Scientist: What is the target, and where does the binder sit?

Colleague: It is a DUF4157 domain-containing protein from Propionibacteriales, possibly just one domain of it. An antibody Fv sits against a short helical stretch and nearby arginine-rich loops. The structures here are models, so every effect on binding is a prediction, not a measurement.

Scientist: The target sequence is: MTGAQKLKLVVNFVNLSTLAGFAAGLIGRARFSRGPRGLFLATGYRLGFPAAGAFTIGNVVLTRRDRAYLDARPLLVEHEERHSWQYFWLIGLPLLPLYVVGAAWSWIRTGCPASRNPFERLAGLADGNYVERPVQPFGRTLQQTFRRR

The starting heavy (HC) and light (LC) chains, each numbered sequentially, are: VH: DVQLQESGPSLVKPSQTLSLTCSVTGDSIDDYEWSWIRKFPGNRLEYMGFVIEDEPPSYNPSLKSRISITRDTSKNQYYLDLNSVTTEDTATYYCANLARYYWGQGTLVTVSA VL: DIVLTQSPATLSVTPGNSVSLSCRASQSIEKYLHWYQQKSHESPRLLIKYATELESGIPSRFSGSGSGTDFTLSINSVETEDFGMYFCQQFLSHPWTFGGGTKLEIK

Computed backbone of the complex, before any changes:
């Protein structure tokens, strides 16, 4: 782990974002393990919200799937690591409301909460297992959302 | 114990569609990437593509418009369809989950007139 | 696509001797490489994870080294059960790709 990664780990504990990540994982009944570069992995997250394949709060990466899913997807983990750096730079939990606004905006425009979200675009859509989608009328977004089950 | 079992015809004529089924026992196909891999004569392996929940399938660009991978979660099976085959598609086909390092036994499919 | 080049294509060895198998990537794949063994009429078996981590149940005579573009699988004191094909596989990005394989055979 580099000095910058150690600083990120310390700062994300001090700004409470990593503690919020552990709290979310406990609420979702996830199992915790150490990840690369100072990340923590919360696997088996059982809540359906958010609908993403993986998401990050502080230095905690959460997923409904197991450790093997993340181990097989190093670019996904790097994408989530870039979100962890966003918590570092924005000094903690204020990122969550801004991310939700970006996700809602992306969902309204494309039917995908990630493809036009500024925070996801900064983190690299392809690395995060998301595909940029063309903008579409909101009625189609609703239809696709309810049919994705 | 997770087992993957390939099934389907062992001989396919050129220009027809090669169709294979992978039956999975001991685990649900909902959670992981479930893929098809083939081994050509001469021992070259090719990752063909995968299916995963909540996303469109992902295919090797070399197989692009010829390949379709689908799943049926009620049967815990997933399928390979390879269209317009030629003799160059003769290979041993494996179903696999490489995130968990599971491989099927493999099935040889020969494409010849 | 990331191309993995394995050498040699065939390696003949007397049991008891040590061998090294090479895998070279067309671009850096960091440590995101696995090594598999495949014997005749069997499915591939995972030997080494993340270029260097020995899989559980694999004999300690197997070891992996390297990172970036150059990777090596080493077998210390080859046993008769070790003969077969060996493949490297990258999992940095899709499509995942395999090396052309090295056949380890009895001399």
């Amino acid at each position: 782990m580099t000095g910058a990664q150690k600083l990120k780990l310390v700062v994300n504990f001090v700004n409470l974002s990593t503690l919020a990540g552990f709290a979310a994982g406990l609420i979702g009944r996830a199992r915790f393990s150490r990840g690369p570069r100072g990340l923590f992995l919360a696997t088996g997250y059982r809540l359906g919200f958010p609908a993403a394949g993986a998401f990050t709060i502080g230095n905690v990466v959460l997923t409904r799937r197991d450790r093997a899913y993340l181990d097989a997807r190093p670019l996904l983990v790097e994408h989530e690591e870039r979100h962890s750096w966003q918590y570092f730079w924005l000094i903690g939990l204020p990122l969550l409301p801004l991310y939700v606004v970006g996700a809602a905006w992306s969902w309204i425009r494309t039917g995908c909460p990630a493809s036009r979200n500024p925070f996801e675009r900064l983190a690299g859509l392809a690395d995060g297992n998301y595909v940029e989608r063309p903008v579409q009328p909101f009625g189609r977004t609703l239809q696709q959302t309810f049919r994705r089950r | 114990d997770v087992q993957l079992q390939e099934s389907g015809p062992s001989l396919v004529k050129p220009s027809q569609t090669l169709s294979l089924t992978c039956s999975v026992t001991g685990d649900s196909i909902d959670d992981y990437e479930w893929s098809w891999i083939r081994k050509f004569p001469g021992n070259r392996l090719e990752y063909m593509g995968f299916v995963i929940e909540d996303e469109p399938p992902s295919y090797n660009p070399s197989l692009k418009s010829r390949i379709s991978i689908t799943r049926d979660t009620s049967k815990n099976q997933y399928y390979l369809d390879l269209n317009s085959v030629t003799t160059e598609d003769t290979a041993t086909y494996y179903c696999a989950n490489l995130a968990r390092y599971y491989w099927g036994q493999g099935t040889l499919v020969t494409v010849s007139a | 696509d990331i191309v993995l080049t394995q050498s040699p294509a065939t390696l003949s060895v007397t049991p008891g001797n040590s061998v090294s198998l090479s895998c070279r990537a067309s671009q850096s794949i960091e440590k995101y490489l696995h090594w598999y063994q495949q014997k005749s009429h069997e499915s591939p078996r995972l030997l080494i994870k993340y270029a260097t981590e020995l899989e559980s149940g694999i004999p300690s005579r197997f070891s992996g080294s390297g990172s970036g573009t150059d990777f090596t699988l080493s077998i210390n004191s080859v046993e008769t059960e070790d003969f077969g094909m060996y493949f490297c596989q990258q999992f940095l990005s899709h499509p995942w790709t395999f090396g052309g394989g090295t056949k380890l055979e009895i001399k």

Characterise the effect on binding of HC Ile52 to Gln with HC Ala99 to Tyr.

Colleague: Predicted binding suffers, so the start remains the baseline. Ile52 packs against target Arg65 and Tyr69, while Ala99 grazes target Ala68 and Ala72. The mutant has no reliable pose, but lost hydrophobic packing or crowding by tyrosine could be responsible.

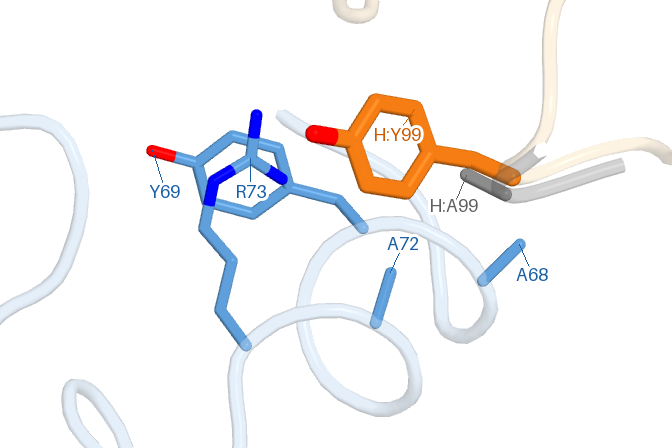
HC Ala99 to Tyr near target Ala68, Tyr69 and Ala72, with the old side chain gray, the new one orange and target residues blue. The close-ups each come from a single predicted structure, whose polar contacts are dashed; the description keeps to bonds found in a majority of the models.

Scientist: Does HC Asp31 to Gln with LC Phe91 to Ile retain, exceed or fall short of the baseline's binding?

Colleague: It is predicted to fall short. Asp31 only brushes target Arg65, whereas Phe91 rests on target Ala72 and Pro74. Branched isoleucine may fit there poorly, but the mutant's placement is uncertain and the lost charge could also matter.

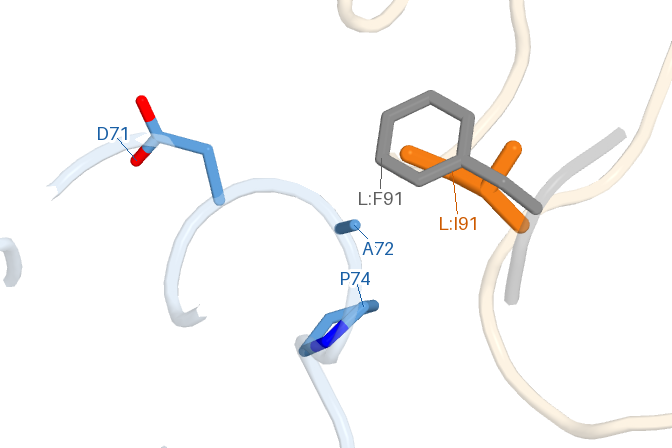
LC Phe91 to Ile near target Asp71, Ala72 and Pro74.

Scientist: Would you expect LC Tyr50 to Arg with LC Leu92 to Trp to help engagement?

Colleague: No, it should hinder it. Tyr50 lies against target Asp71 and hydrogen-bonds to its backbone, and Leu92 meets target Leu75. Arginine could in principle pair with Asp71, yet no convincing pose emerges. Losing the ring or adding bulk at 92 may be the cost.

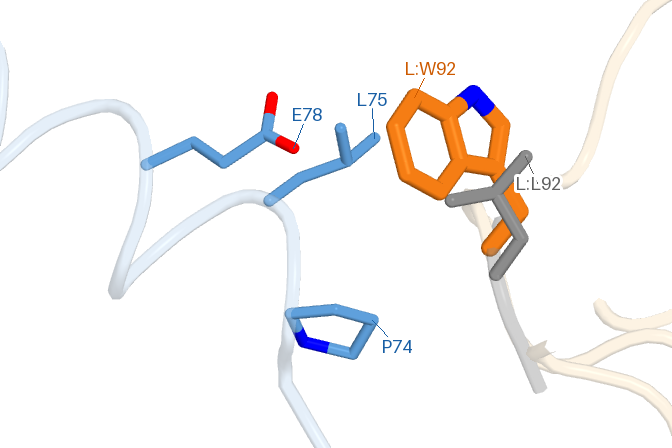
LC Leu92 to Trp near target Pro74, Leu75 and Glu78.

Scientist: Would an LC Tyr32 to Asp mutant lose grip?

Colleague: Yes, its modelled grip loosens, and it cannot be placed with confidence. Tyr32 packs against target Pro74. Aromatic rings suit proline, and a small charged group probably cannot replace that surface.

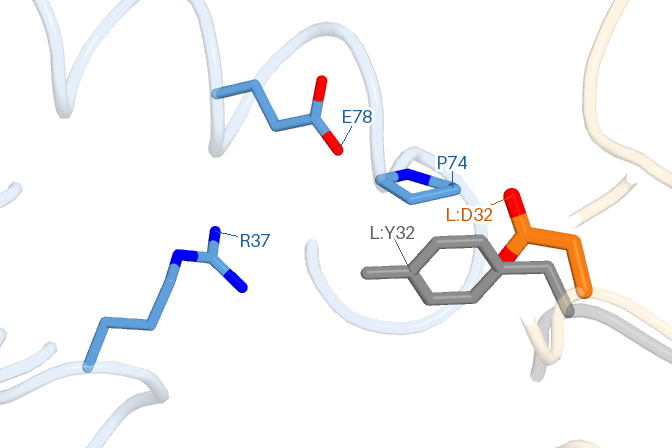
LC Tyr32 to Asp, overlaid on the baseline pose, near target Pro74 and Glu78.

Scientist: True or false: HC Phe50 to Glu with HC Asp54 to Gln boosts affinity.

Colleague: False; predicted affinity goes down. Phe50 skims target Arg73, and Asp54 forms a salt bridge with target Arg64. Neutral glutamine cannot keep that bridge, and glutamate puts a charge in a hydrophobic position. With the pose unresolved, either could be at fault.

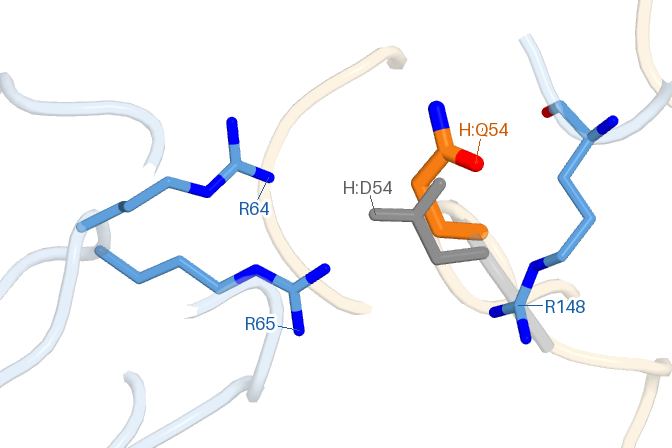
HC Asp54 to Gln, overlaid on the baseline pose, near target Arg64 and Arg65.

Scientist: How does binding respond to HC Arg100 to Lys with LC Tyr50 to Asp?

Colleague: It is computed to suffer, with no dependable pose. Arg100 pairs with target Asp66, and lysine keeps the charge but has less reach. Aspartate at LC 50 gives up the ring and may repel target Asp71.

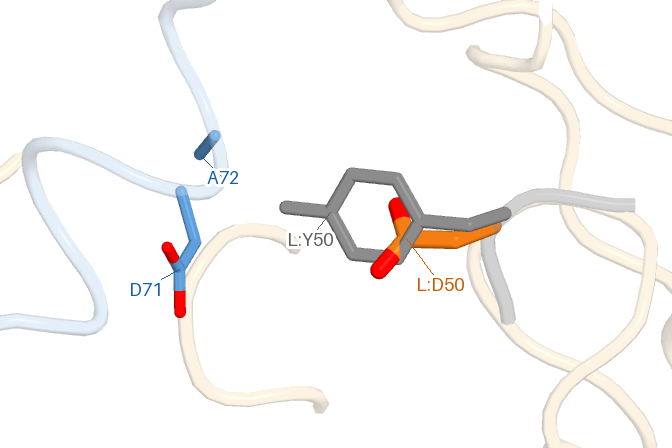
LC Tyr50 to Asp, overlaid on the baseline pose, near target Asp71 and Ala72.

Scientist: How does LC Tyr32 to Arg with LC Leu92 to Pro compare with the baseline?

Colleague: It falls short in the prediction. The changes remove the side chains covering target Pro74 and Leu75, and proline may also distort the binder's loop. The new contacts are uncertain.

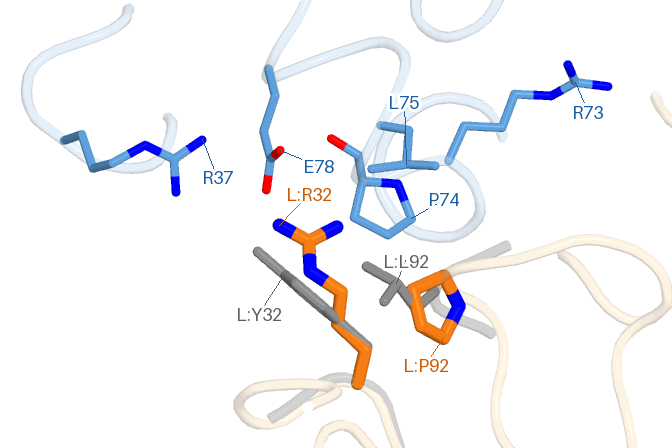
LC Tyr32 to Arg and Leu92 to Pro, overlaid on the baseline pose, near target Pro74 and Leu75.

Scientist: Should HC Glu33 to His with LC Tyr32 to Lys help it engage?

Colleague: No, it is expected to hinder engagement, and no clear pose results. Histidine lacks the negative charge Glu33 offers target Arg73, and lysine lacks a ring for target Pro74. Either charge at LC 32 seems a poor substitute for tyrosine, though only aspartate appears alone.

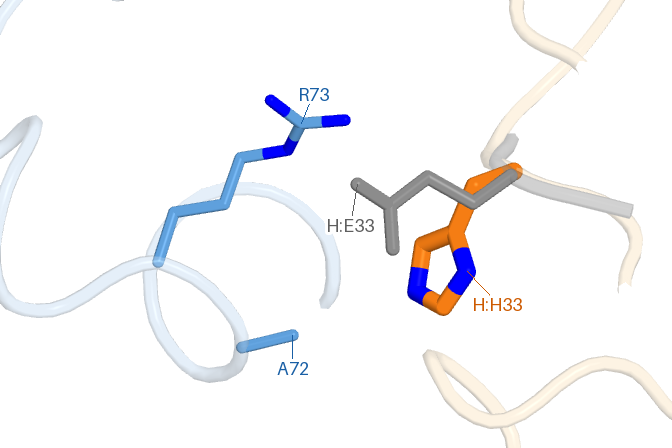
HC Glu33 to His, overlaid on the baseline pose, near target Ala72 and Arg73.

Scientist: Would HC Phe50 to Leu loosen its grip?

Colleague: No, its predicted grip tightens, and this becomes the baseline. Both side chains only graze target Arg73, so their contacts don't explain the gain. A smaller residue that is still hydrophobic may let its neighbours settle better.

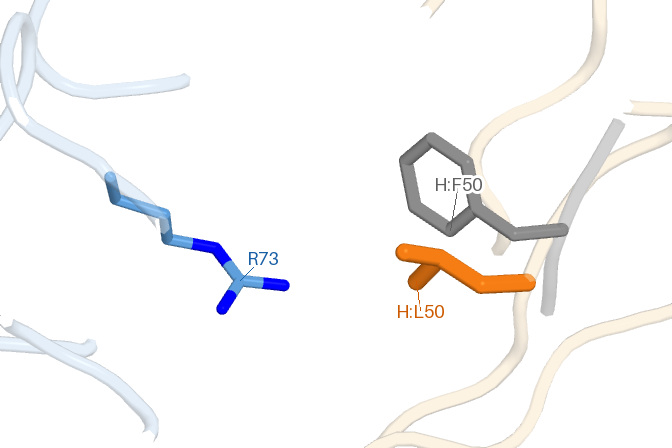
HC Phe50 to Leu near target Arg73.

Scientist: True or false: LC Tyr50 to Asp, on its own, raises affinity.

Colleague: False; predicted affinity drops sharply, and the model finds no trustworthy pose. In this baseline Tyr50 hydrogen-bonds to the backbone of target Asp71. Aspartate is probably too short to do so and brings like charges together.

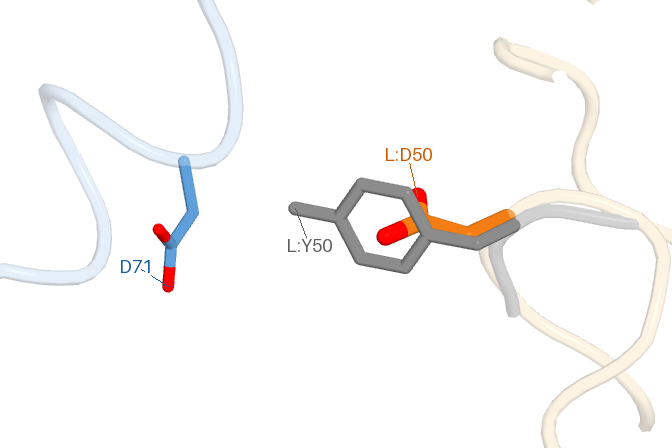
LC Tyr50 to Asp, overlaid on the baseline pose, near target Asp71.

Scientist: What is the effect of HC Asp31 to Thr with HC Glu55 to Asp?

Colleague: Modelled binding suffers badly. Asp31 has just a glancing contact with target Arg65, but Glu55 now forms a salt bridge with it and hydrogen-bonds to target Tyr69. The shorter acid may not reach both, though the doubtful pose and the second change leave that open.

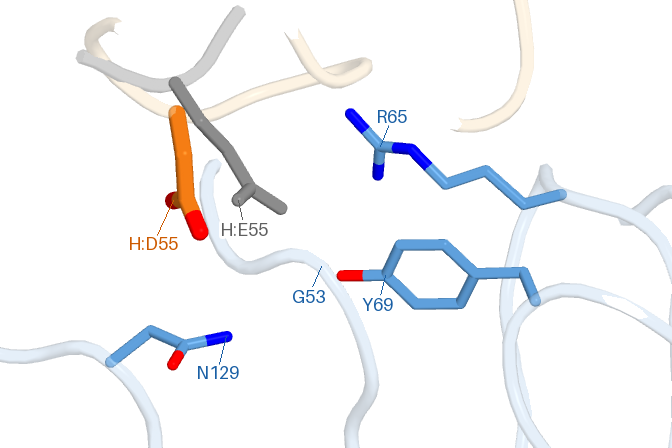
HC Glu55 to Asp, overlaid on the baseline pose, near target Arg65 and Tyr69.

Scientist: Does HC Ile52 to Arg with HC Asp54 to Lys match, beat or trail the baseline?

Colleague: It is predicted to trail, and it binds in a different pose. Position 52 leaves target Arg65 and Tyr69 for Leu75. Position 54 loses its bridge to target Arg64 and finds no stable partner. The target's arginines probably repel the added positive charges.

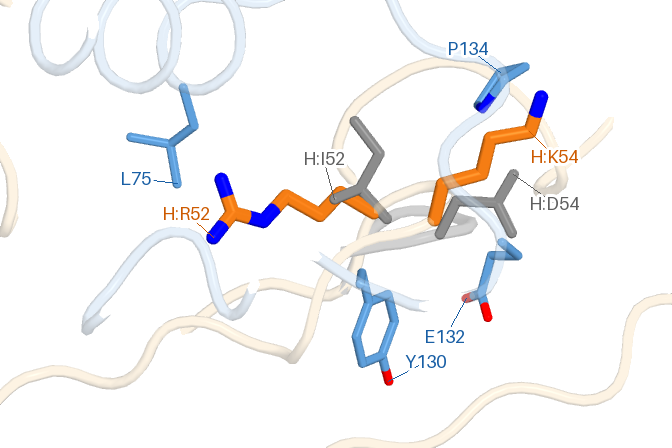
HC Ile52 to Arg and Asp54 to Lys, with the old binder overlaid on the new pose, near target Leu75, Tyr130 and Glu132.

Scientist: Would you expect LC Trp96 to Tyr to help?

Colleague: No, predicted engagement seems about the same, so Trp96 stays. It touches target Ala72 only lightly in this baseline, whereas tyrosine hydrogen-bonds to that residue's backbone. The new bond may merely offset the smaller ring.

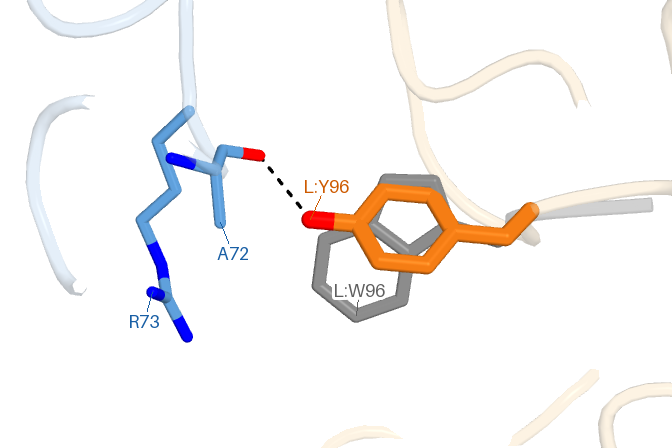
LC Trp96 to Tyr near target Ala72 and Arg73.

Scientist: Would a mutant with HC Tyr101 to Phe and LC Tyr50 to Trp lose grip?

Colleague: No, its computed grip tightens, and both changes join the baseline. Trp50 trades the backbone hydrogen bond for packing against target Asp71, so a broad ring may matter more than that bond. Neither residue at HC 101 makes lasting target contact, but an indirect contribution remains possible.

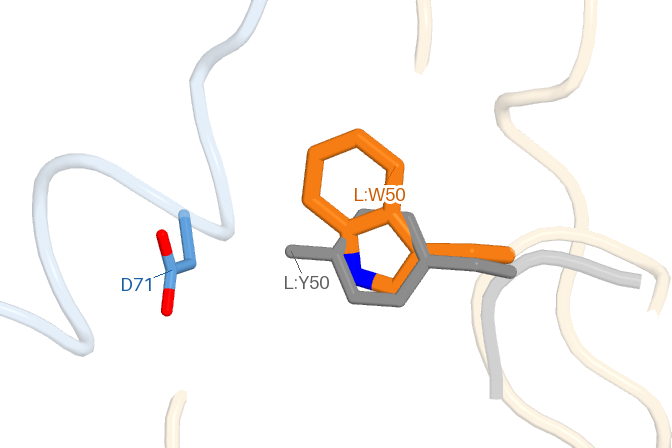
LC Tyr50 to Trp near target Asp71.

Scientist: True or false: HC Arg100 to His with LC Phe91 to Met boosts affinity.

Colleague: True, predicted affinity goes up, and both are carried forward. His100 replaces the salt bridge to target Asp66 with a hydrogen bond and adds packing on target Ala68. Met91 keeps target Ala72 but gives up Pro74, while LC Trp96 now packs against Ala72 too. Compact histidine and flexible methionine may allow a closer fit, though their shares cannot be separated.

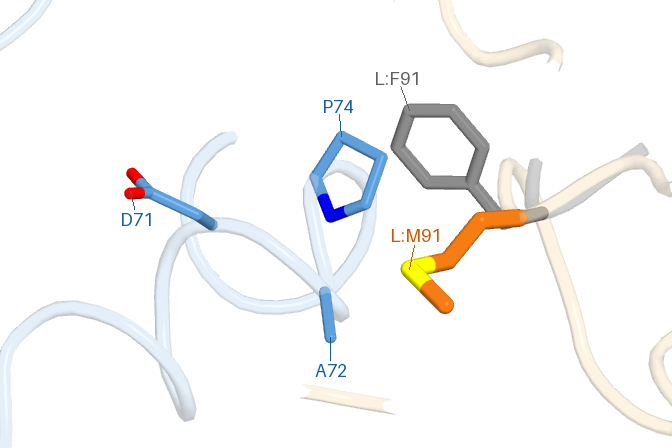
LC Phe91 to Met near target Asp71, Ala72 and Pro74.

Scientist: How does LC His94 to Trp affect binding?

Colleague: Predicted binding suffers. His94 brushes target Arg73, and tryptophan holds no consistent contact. So small a loss hardly explains the result, though the larger ring may disturb the loop.

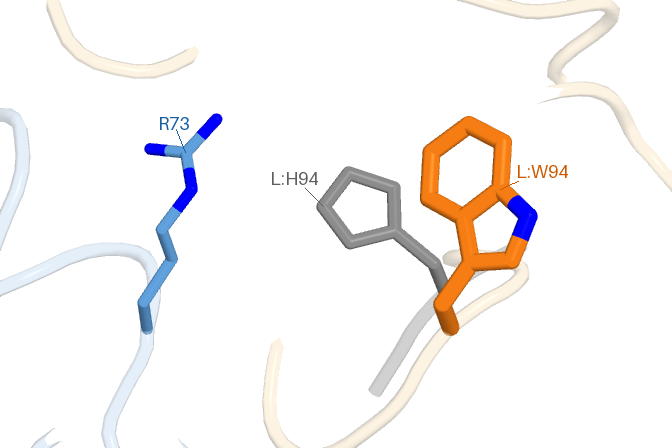
LC His94 to Trp near target Arg73.

Scientist: Does HC Asp31 to Asn with HC His100 to Arg keep up with the baseline?

Colleague: It is predicted to fall far short. Asp31 by now forms salt bridges with target Arg46, Arg64 and Arg65, whereas neutral asparagine only grazes target Arg73. Arg100 holds neither target Asp66 nor Ala68. The pose shifts, and HC Glu55 loses its bond to target Tyr69. Removing the charge is a plausible cause, but the changes come together.

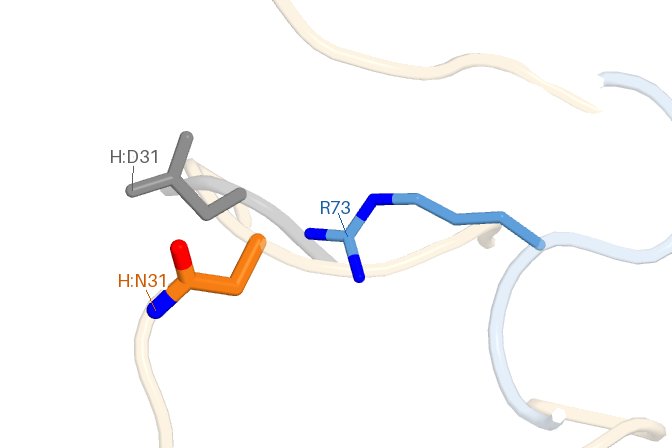
HC Asp31 to Asn, with the old binder overlaid on the new pose, near target Arg73.

Scientist: Which design is best overall?

Colleague: The one with HC Phe50 to Leu, Arg100 to His and Tyr101 to Phe, plus LC Tyr50 to Trp and Phe91 to Met. It is predicted to bind far better than the start, with moderate confidence in its interface.

Its sequence is: VH: DVQLQESGPSLVKPSQTLSLTCSVTGDSIDDYEWSWIRKFPGNRLEYMGLVIEDEPPSYNPSLKSRISITRDTSKNQYYLDLNSVTTEDTATYYCANLAHFYWGQGTLVTVSA VL: DIVLTQSPATLSVTPGNSVSLSCRASQSIEKYLHWYQQKSHESPRLLIKWATELESGIPSRFSGSGSGTDFTLSINSVETEDFGMYFCQQMLSHPWTFGGGTKLEIK

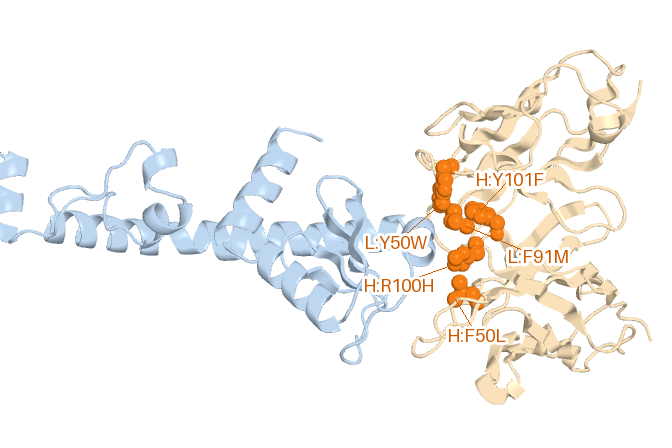
The whole final complex, with the target pale blue, the binder pale orange and side chains that differ from the start as orange spheres.

Scientist: What does this target want from a binder?

Colleague: The predictions favor an acidic heavy chain facing the target's arginines. HC Asp31, Glu53, Asp54 and Glu55 meet the cluster of Arg46, Arg64 and Arg65, and HC Glu33 meets Arg73. They also favor hydrophobic HC Ile52 against target Arg65 and Tyr69, leucine at HC 50, and compact HC Ala99 and His100 by target Ala68, with the histidine bonding to Asp66.

On the light chain they favor aromatic and hydrophobic cover for the target's helix: Tyr32 on Pro74, Trp50 on Asp71, Leu92 on Leu75, and Met91 with an aromatic 96 on Ala72.

They most directly disfavor aspartate at LC 32 or 50 and tryptophan at LC 94. On the weaker evidence of paired changes, also avoid neutralising, shortening or reversing the heavy chain's acids.